Minibinder variants against a bacterial DUF5615 family PIN-like protein

The target was a bacterial DUF5615 family PIN-like protein: MRFLVDEQLPPALARYLSLAGHDAQHVSDIGLARAADSVVWREAMRIGAILVSKDEDFVSLVPSSQGQGRLIWMRTGNASRAAIIQTFEAALPQLLEALASGESIIEVNDGQSSS

The starting minibinder was: QREERERAAYEEALRLRAEIAEAVAKDSLSISLVFEALVALKDVDEFPALAAALSDEIDFMESKIRAFLKRRGEEIRRNKSSAERANVRIRRSQ

In silico complex, binder last:
Amino acid sequence: MRFLVDEQLPPALARYLSLAGHDAQHVSDIGLARAADSVVWREAMRIGAILVSKDEDFVSLVPSSQGQGRLIWMRTGNASRAAIIQTFEAALPQLLEALASGESIIEVNDGQSSS
Amino acid sequence: QREERERAAYEEALRLRAEIAEAVAKDSLSISLVFEALVALKDVDEFPALAAALSDEIDFMESKIRAFLKRRGEEIRRNKSSAERANVRIRRSQ
């Protein structure tokens, strides 16, 4: 699968995905680091990428994309860059299953109640 | 400021290269150390001359990370223990 990692998530998440065998870029890698949300969303759809973002504003864009846009919404708290990647890695099998079954919005939580 | 960040990236990359080498030798490489190394590798990428100077160190770390992630990905696919330990919750669209 192809992923596009949004500005507020660490570029190292895209590197993790690439070293794990996926096609992944961070918005800074493609010149979109300061781009408006609509530009980022449109680019993700254009290249067939699943957008990975912390920004809730993208959730509202999914219905209007008519099945073209797909979002992984990271709802991690105040976590280190490494902890964010670890959370994503743990969720990845379930994320891939959900995407394969046709889900367009997948929310990832870090289990705030466990701490 | 940029020079300080470059020096910090250099020092951290060397530290993690040594820690990964020791962990591999002891068969004790951890996912936590791997994720720290991934962050350090992206920090080095900001400085092309530094990335070129450290090409052997970067290649070493990426080789060990790639092998570790391959084995761990296979383990995760066979069972759900990592997702349960991370307490990850997946919410699907309505």

Nothing here was measured: the structures were predicted, and every binding outcome was inferred from them.

1. The predicted interaction between the target and the R72→H candidate suffered. In binder helix 3, R72 had rested against target E89 and formed a salt bridge with it. The candidate had no reliable pose, but a shorter, mostly neutral histidine probably could not maintain that pairing.

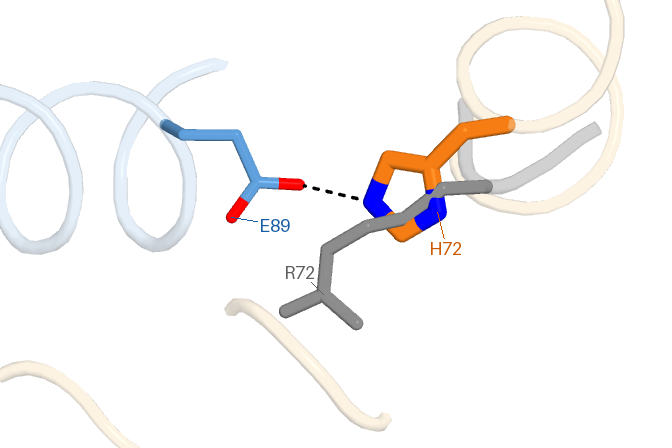
R72→H beside target E89, with the old side chain gray, the new one orange and target residues blue. In every panel, a dashed line is a polar contact in that particular model; the discussion ignores those that don't recur across predictions.

2. The double swap D43→Y/V88→T destabilized the modelled complex. D43, in binder helix 2, had paired with target R81, while V88, on the binder's strand, had leaned on target A91. Losing the charge or adding a hydroxyl at a nonpolar contact could each have hurt, and no dependable pose emerged.

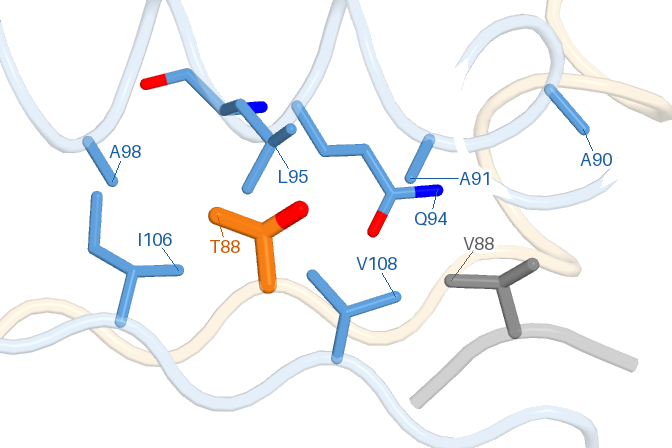
V88→T laid onto the earlier pose, among target A90, A91, Q94, L95, A98, I106 and V108.

3. With N87→S, the complex was expected to form about as readily. This binder loop residue traded contact with target G111 for a backbone hydrogen bond to target N109. Binder R89 also gained a salt bridge to target E107, while binder S93 left target I105. The starting design remained the incumbent.

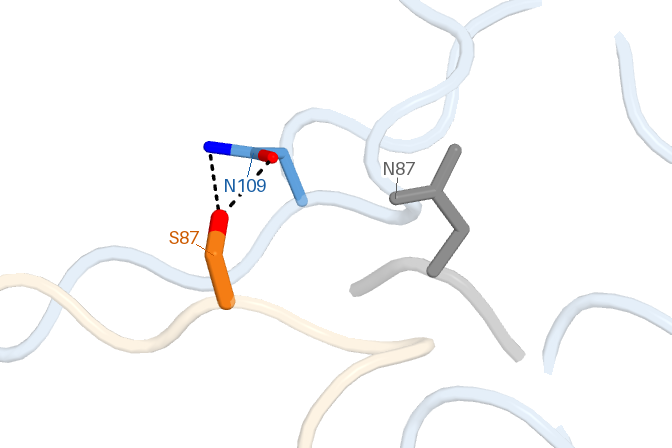
N87→S near target N109, with the old binder laid onto the new pose.

4. Put simply, F35→N/I65→F was predicted to make the binder stick less tightly. F35, in helix 2, had nestled among target Y16, A82, I85, Q86 and E89, whereas I65, in helix 3, only grazed target L19. Small, polar asparagine plausibly covered that broad patch poorly, though the pose was uncertain and neither swap was tested alone.

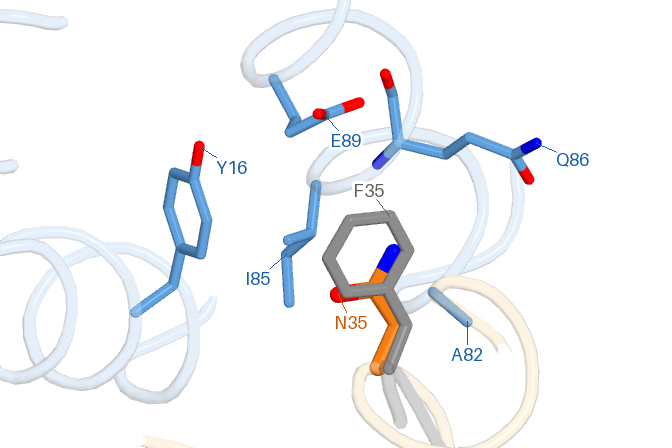
F35→N among target Y16, A82, I85, Q86 and E89.

5. With N87→H, the binder likely ranked alongside the incumbent. Histidine kept the loop against target G111 and added a backbone hydrogen bond to target N109. Since serine had also been neutral, this position seemed tolerant of different polar side chains.

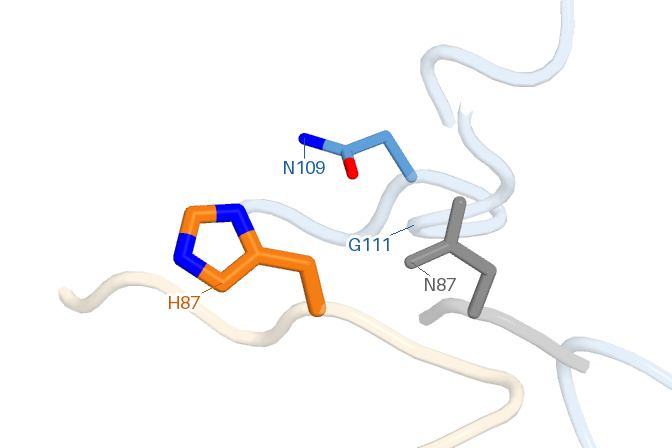
N87→H near target N109 and G111, with the old binder laid onto the new pose.

6. The L38→M swap sharply decreased predicted affinity. In binder helix 2, L38 had pressed against target Y16, and the candidate could not be placed confidently. Methionine is also hydrophobic, but longer and more flexible, so leucine's branched shape probably mattered.

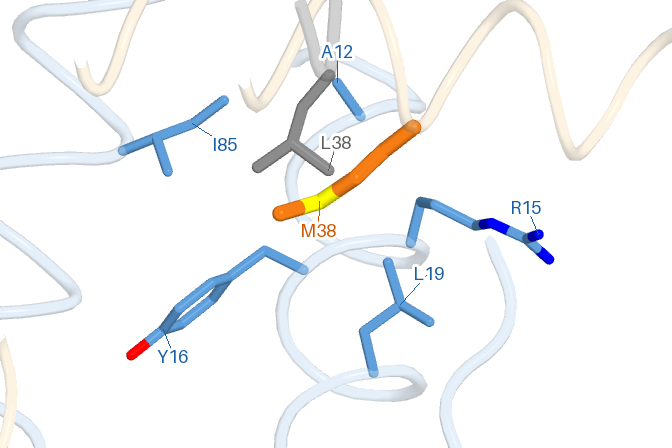
L38→M among target A12, R15, Y16, L19 and I85.

7. The computed interaction benefited greatly from F35→I/R91→I. Binder I35 kept target A82, I85 and Q86 but gave up Y16 and E89. Just past the binder's strand, R91 had formed a salt bridge with target E107 while sitting near the positive target R75. I91 instead lay against target W73, I105 and E107, with a backbone hydrogen bond to I105. Less repulsion and better nonpolar packing may have helped, as may a better fit at position 35. Both swaps were carried forward in the new incumbent.

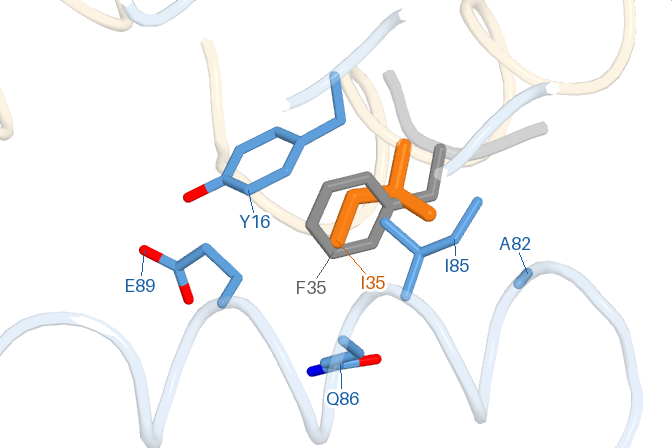
F35→I among target Y16, A82, I85, Q86 and E89.

8. R66→Q/A86→L left the modelled complex about as stable. In binder helix 3, glutamine removed a positive charge near target R15 and touched target L19, while L86, in the loop, merely brushed target Q94. Binder K42 lost contact with target R15, perhaps offsetting any benefit, and neither swap was kept.

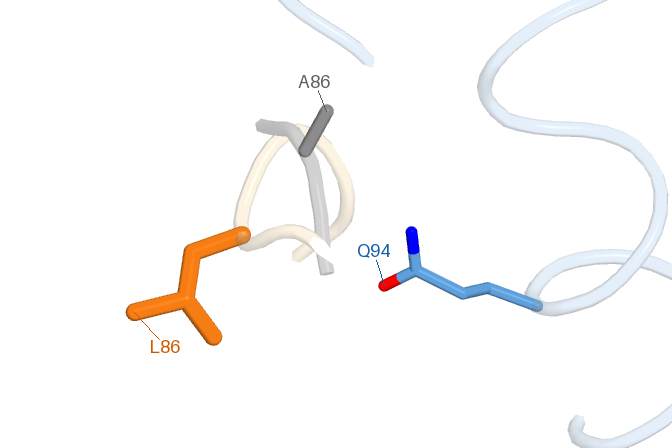
A86→L beside target Q94.

9. After I31→K/R89→N, the complex was expected to form far less readily. In binder helix 2, K31 replaced packing against target E89 with a salt bridge. On the strand, N89 still hydrogen-bonded to target E107 but lost arginine's packing and salt bridge there. The lost packing at either site may have outweighed the new polar contacts.

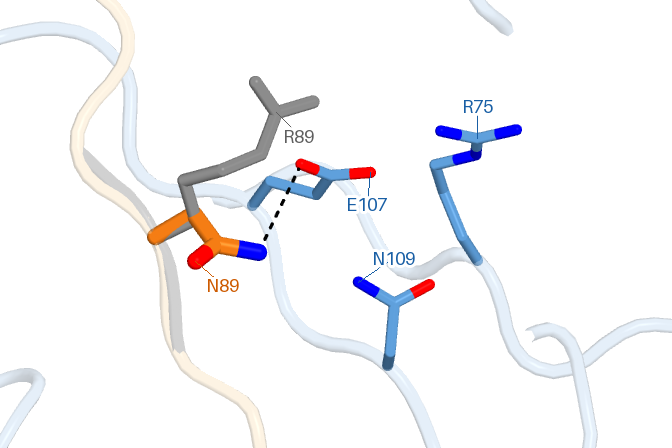
R89→N near target R75, E107 and N109.

10. I76→R was predicted to make the binder stick much more tightly. In helix 3, isoleucine had contacted only target P93. Arginine preserved that contact, formed a salt bridge with target E89 and hydrogen-bonded to the backbone of target E89 and A90. Its long stem apparently did isoleucine's job while its charged tip reached oxygens on the target helix. This candidate became the incumbent.

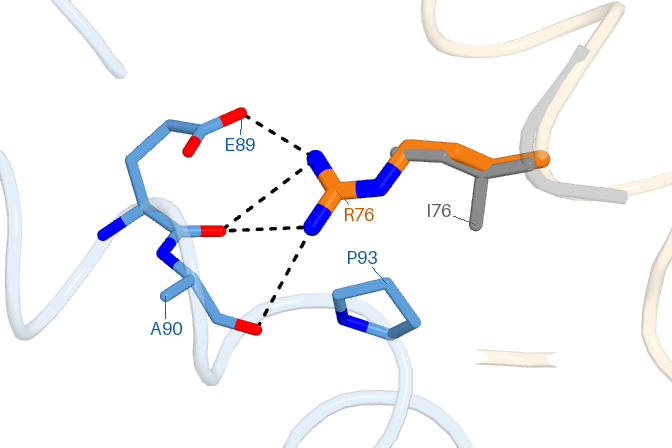
I76→R beside target E89, A90 and P93.

11. With R76→L/S93→N, the binder likely ranked below the incumbent. Binder L76 still touched target P93 but lost the salt bridge and hydrogen bonds. In the binder's tail, N93 met target P63 just as serine had. That pointed to arginine's polar tip as the probable loss, consistent with the previous candidate.

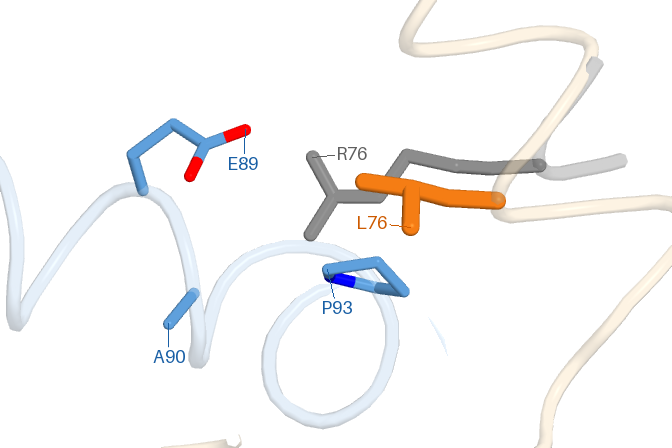
R76→L beside target E89, A90 and P93.

12. The L69→P swap greatly reduced predicted affinity. Binder L69 had sat against target Y16, L19 and A20, and the candidate gave no trustworthy pose. Proline probably both removed that hydrophobic packing and distorted helix 3, since it cannot donate a helical backbone hydrogen bond.

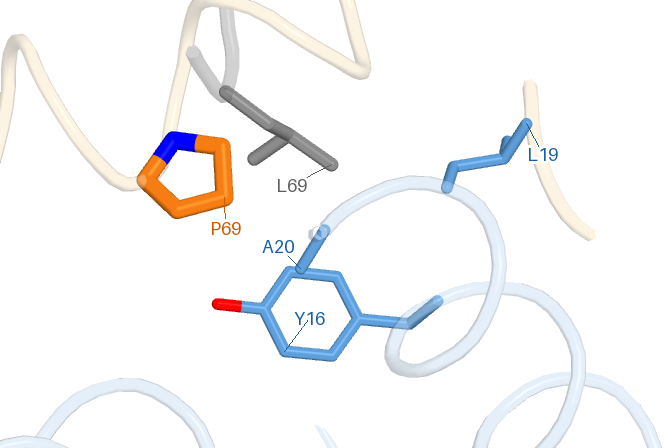
L69→P near target Y16, L19 and A20.

13. The modelled interaction suffered badly with I31→R/V39→Y, both in binder helix 2. R31 paired with target E89 and hydrogen-bonded to the backbone of target Q86. V39 had touched only target R81, whereas tyrosine also reached target P10, A12 and I85. However, binder D43 lost its salt bridge to target R81. Crowding was one possible cause, but the richer contacts did not explain so large a drop.

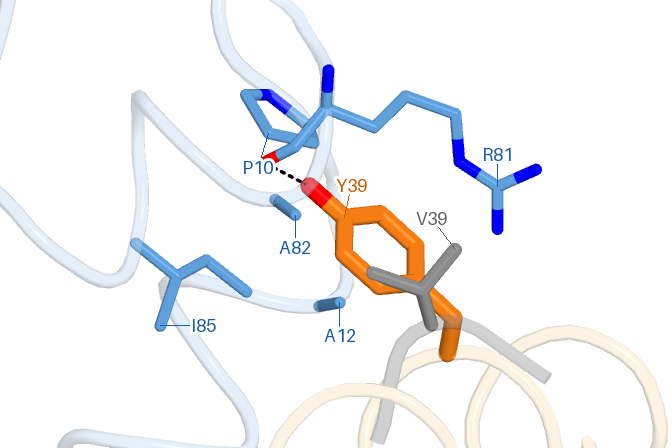
V39→Y among target P10, A12, R81, A82 and I85.

14. I31→Y/R85→D strongly destabilized the predicted complex. Binder Y31 lay against target Q86 and E89 and hydrogen-bonded to the latter, while the loop swap removed a glancing contact with target Q94. Meanwhile, binder I35 left target Q86, and binder R76 lost both target P93 and its hydrogen bond to the E89 backbone. The bulky ring may have disturbed these neighbors, though D85 could have contributed.

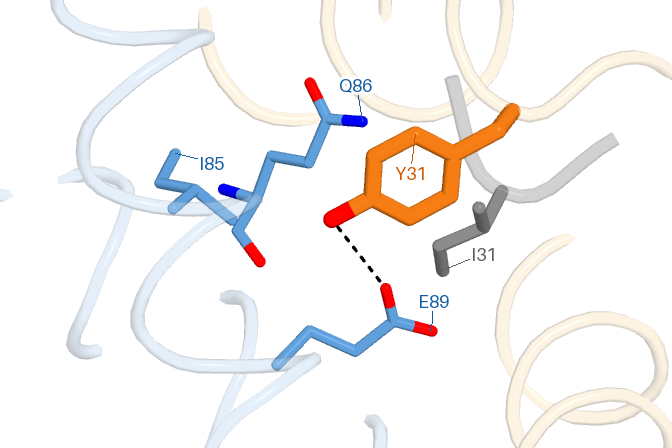
I31→Y near target I85, Q86 and E89.

15. With I35→Q/E62→W, the complex was expected to form much less readily. Binder I35 had covered target A82, I85 and Q86, and E62, in helix 3, had paired with target R15. No convincing pose remained. As with asparagine earlier, a polar residue at 35 was suspect, but tryptophan's bulk could also have interfered.

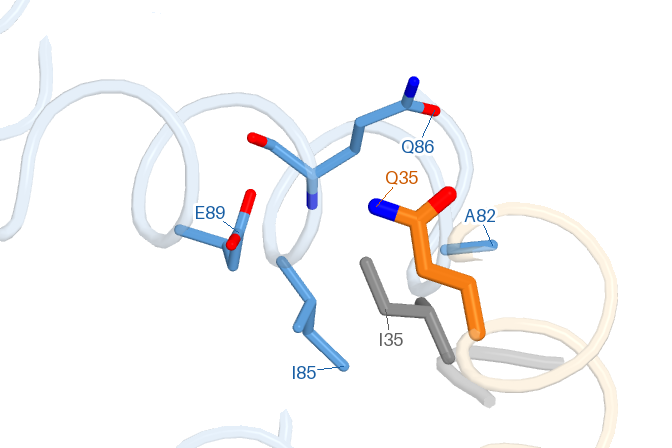
I35→Q laid onto the earlier pose, near target A82, I85, Q86 and E89.

16. K42→R was predicted to leave the binder sticking about as before. In helix 2, arginine kept lysine's contacts with target P11 and A12 and added a salt bridge to target D29. Such pairs often gain little when competing with water, which may explain why the incumbent held.

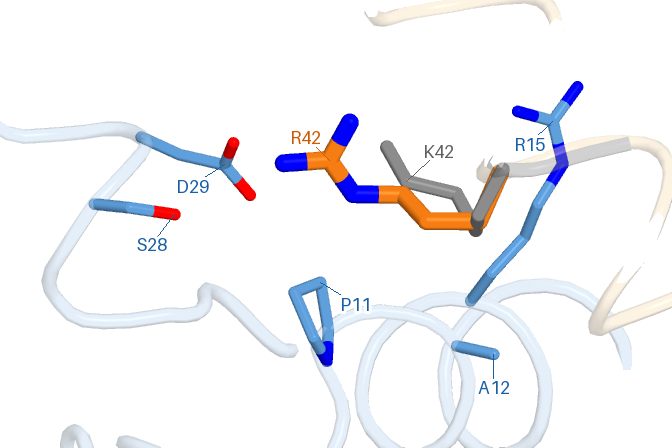
K42→R among target P11, A12, R15, S28 and D29.

17. With E62→L, the binder likely ranked level with the incumbent, which stayed in place. Leucine replaced the salt bridge to target R15 with packing against the same residue. Nonpolar contact seemingly compensated, suggesting that this binder charge was dispensable.

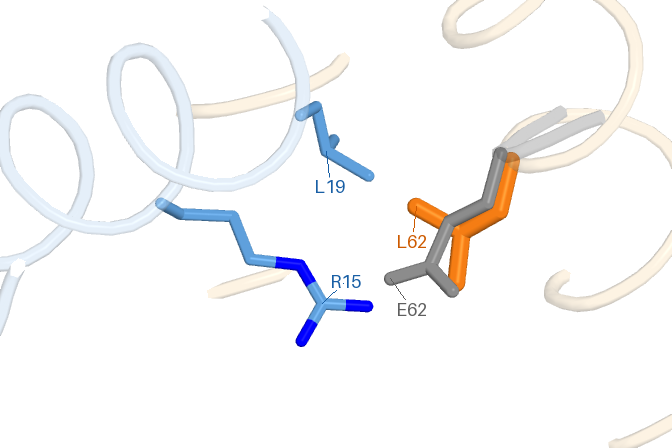
E62→L beside target R15 and L19.

18. The R89→K swap did not appreciably alter predicted affinity. On the binder's strand, lysine lost the salt bridge to target E107 but retained the packing and backbone hydrogen bond. Those contacts therefore seemed sufficient without the ion pair. The swap was not kept.

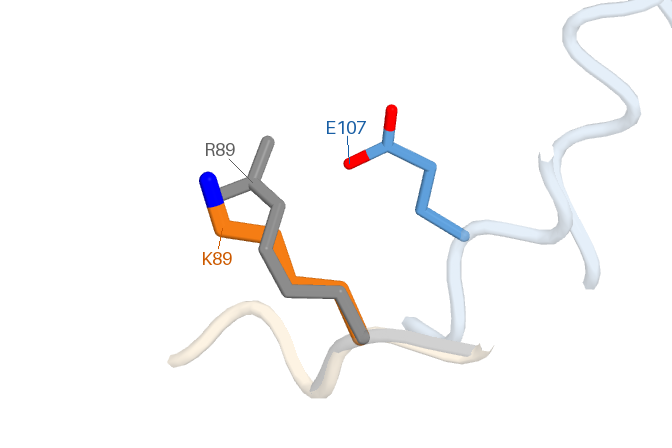
R89→K beside target E107.

The best design overall was candidate 10, which carried F35→I/I76→R/R91→I and was predicted to bind far better than the start: QREERERAAYEEALRLRAEIAEAVAKDSLSISLVIEALVALKDVDEFPALAAALSDEIDFMESKIRAFLKRRGEERRRNKSSAERANVRIIRSQ

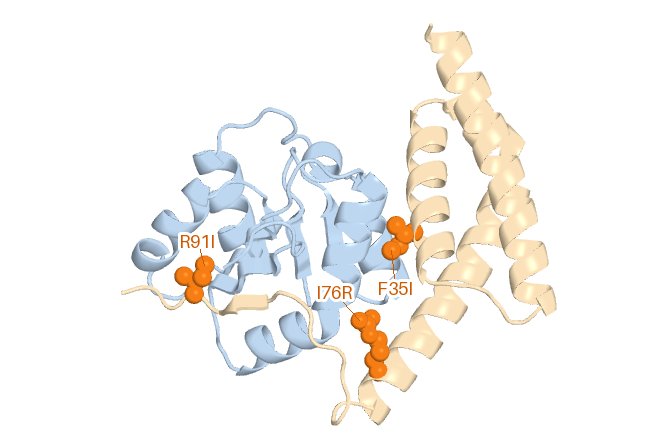
The whole final complex, with the target pale blue, the binder pale orange and side chains that differ from the start as orange spheres.

The predictions favored closely fitting hydrophobic side chains against the target's helices: binder I35 on target A82, I85 and Q86, and binder L38 and L69 around target Y16. They also favored arginines at binder 72 and 76, both reaching target E89. The binder's strand and adjoining loops ran along target I105 to N109 through backbone hydrogen bonds, with a long arginine or lysine at 89 and a nonpolar isoleucine at 91, although I91 was only assessed together with I35.

Binder positions 42, 62 and 87 tolerated their single swaps. The clearest things to avoid were methionine at 38, proline at 69 and histidine at 72. Paired swaps also argued, less directly, against polar residues at 35 and larger ones at 31 and 39, even when they added contacts.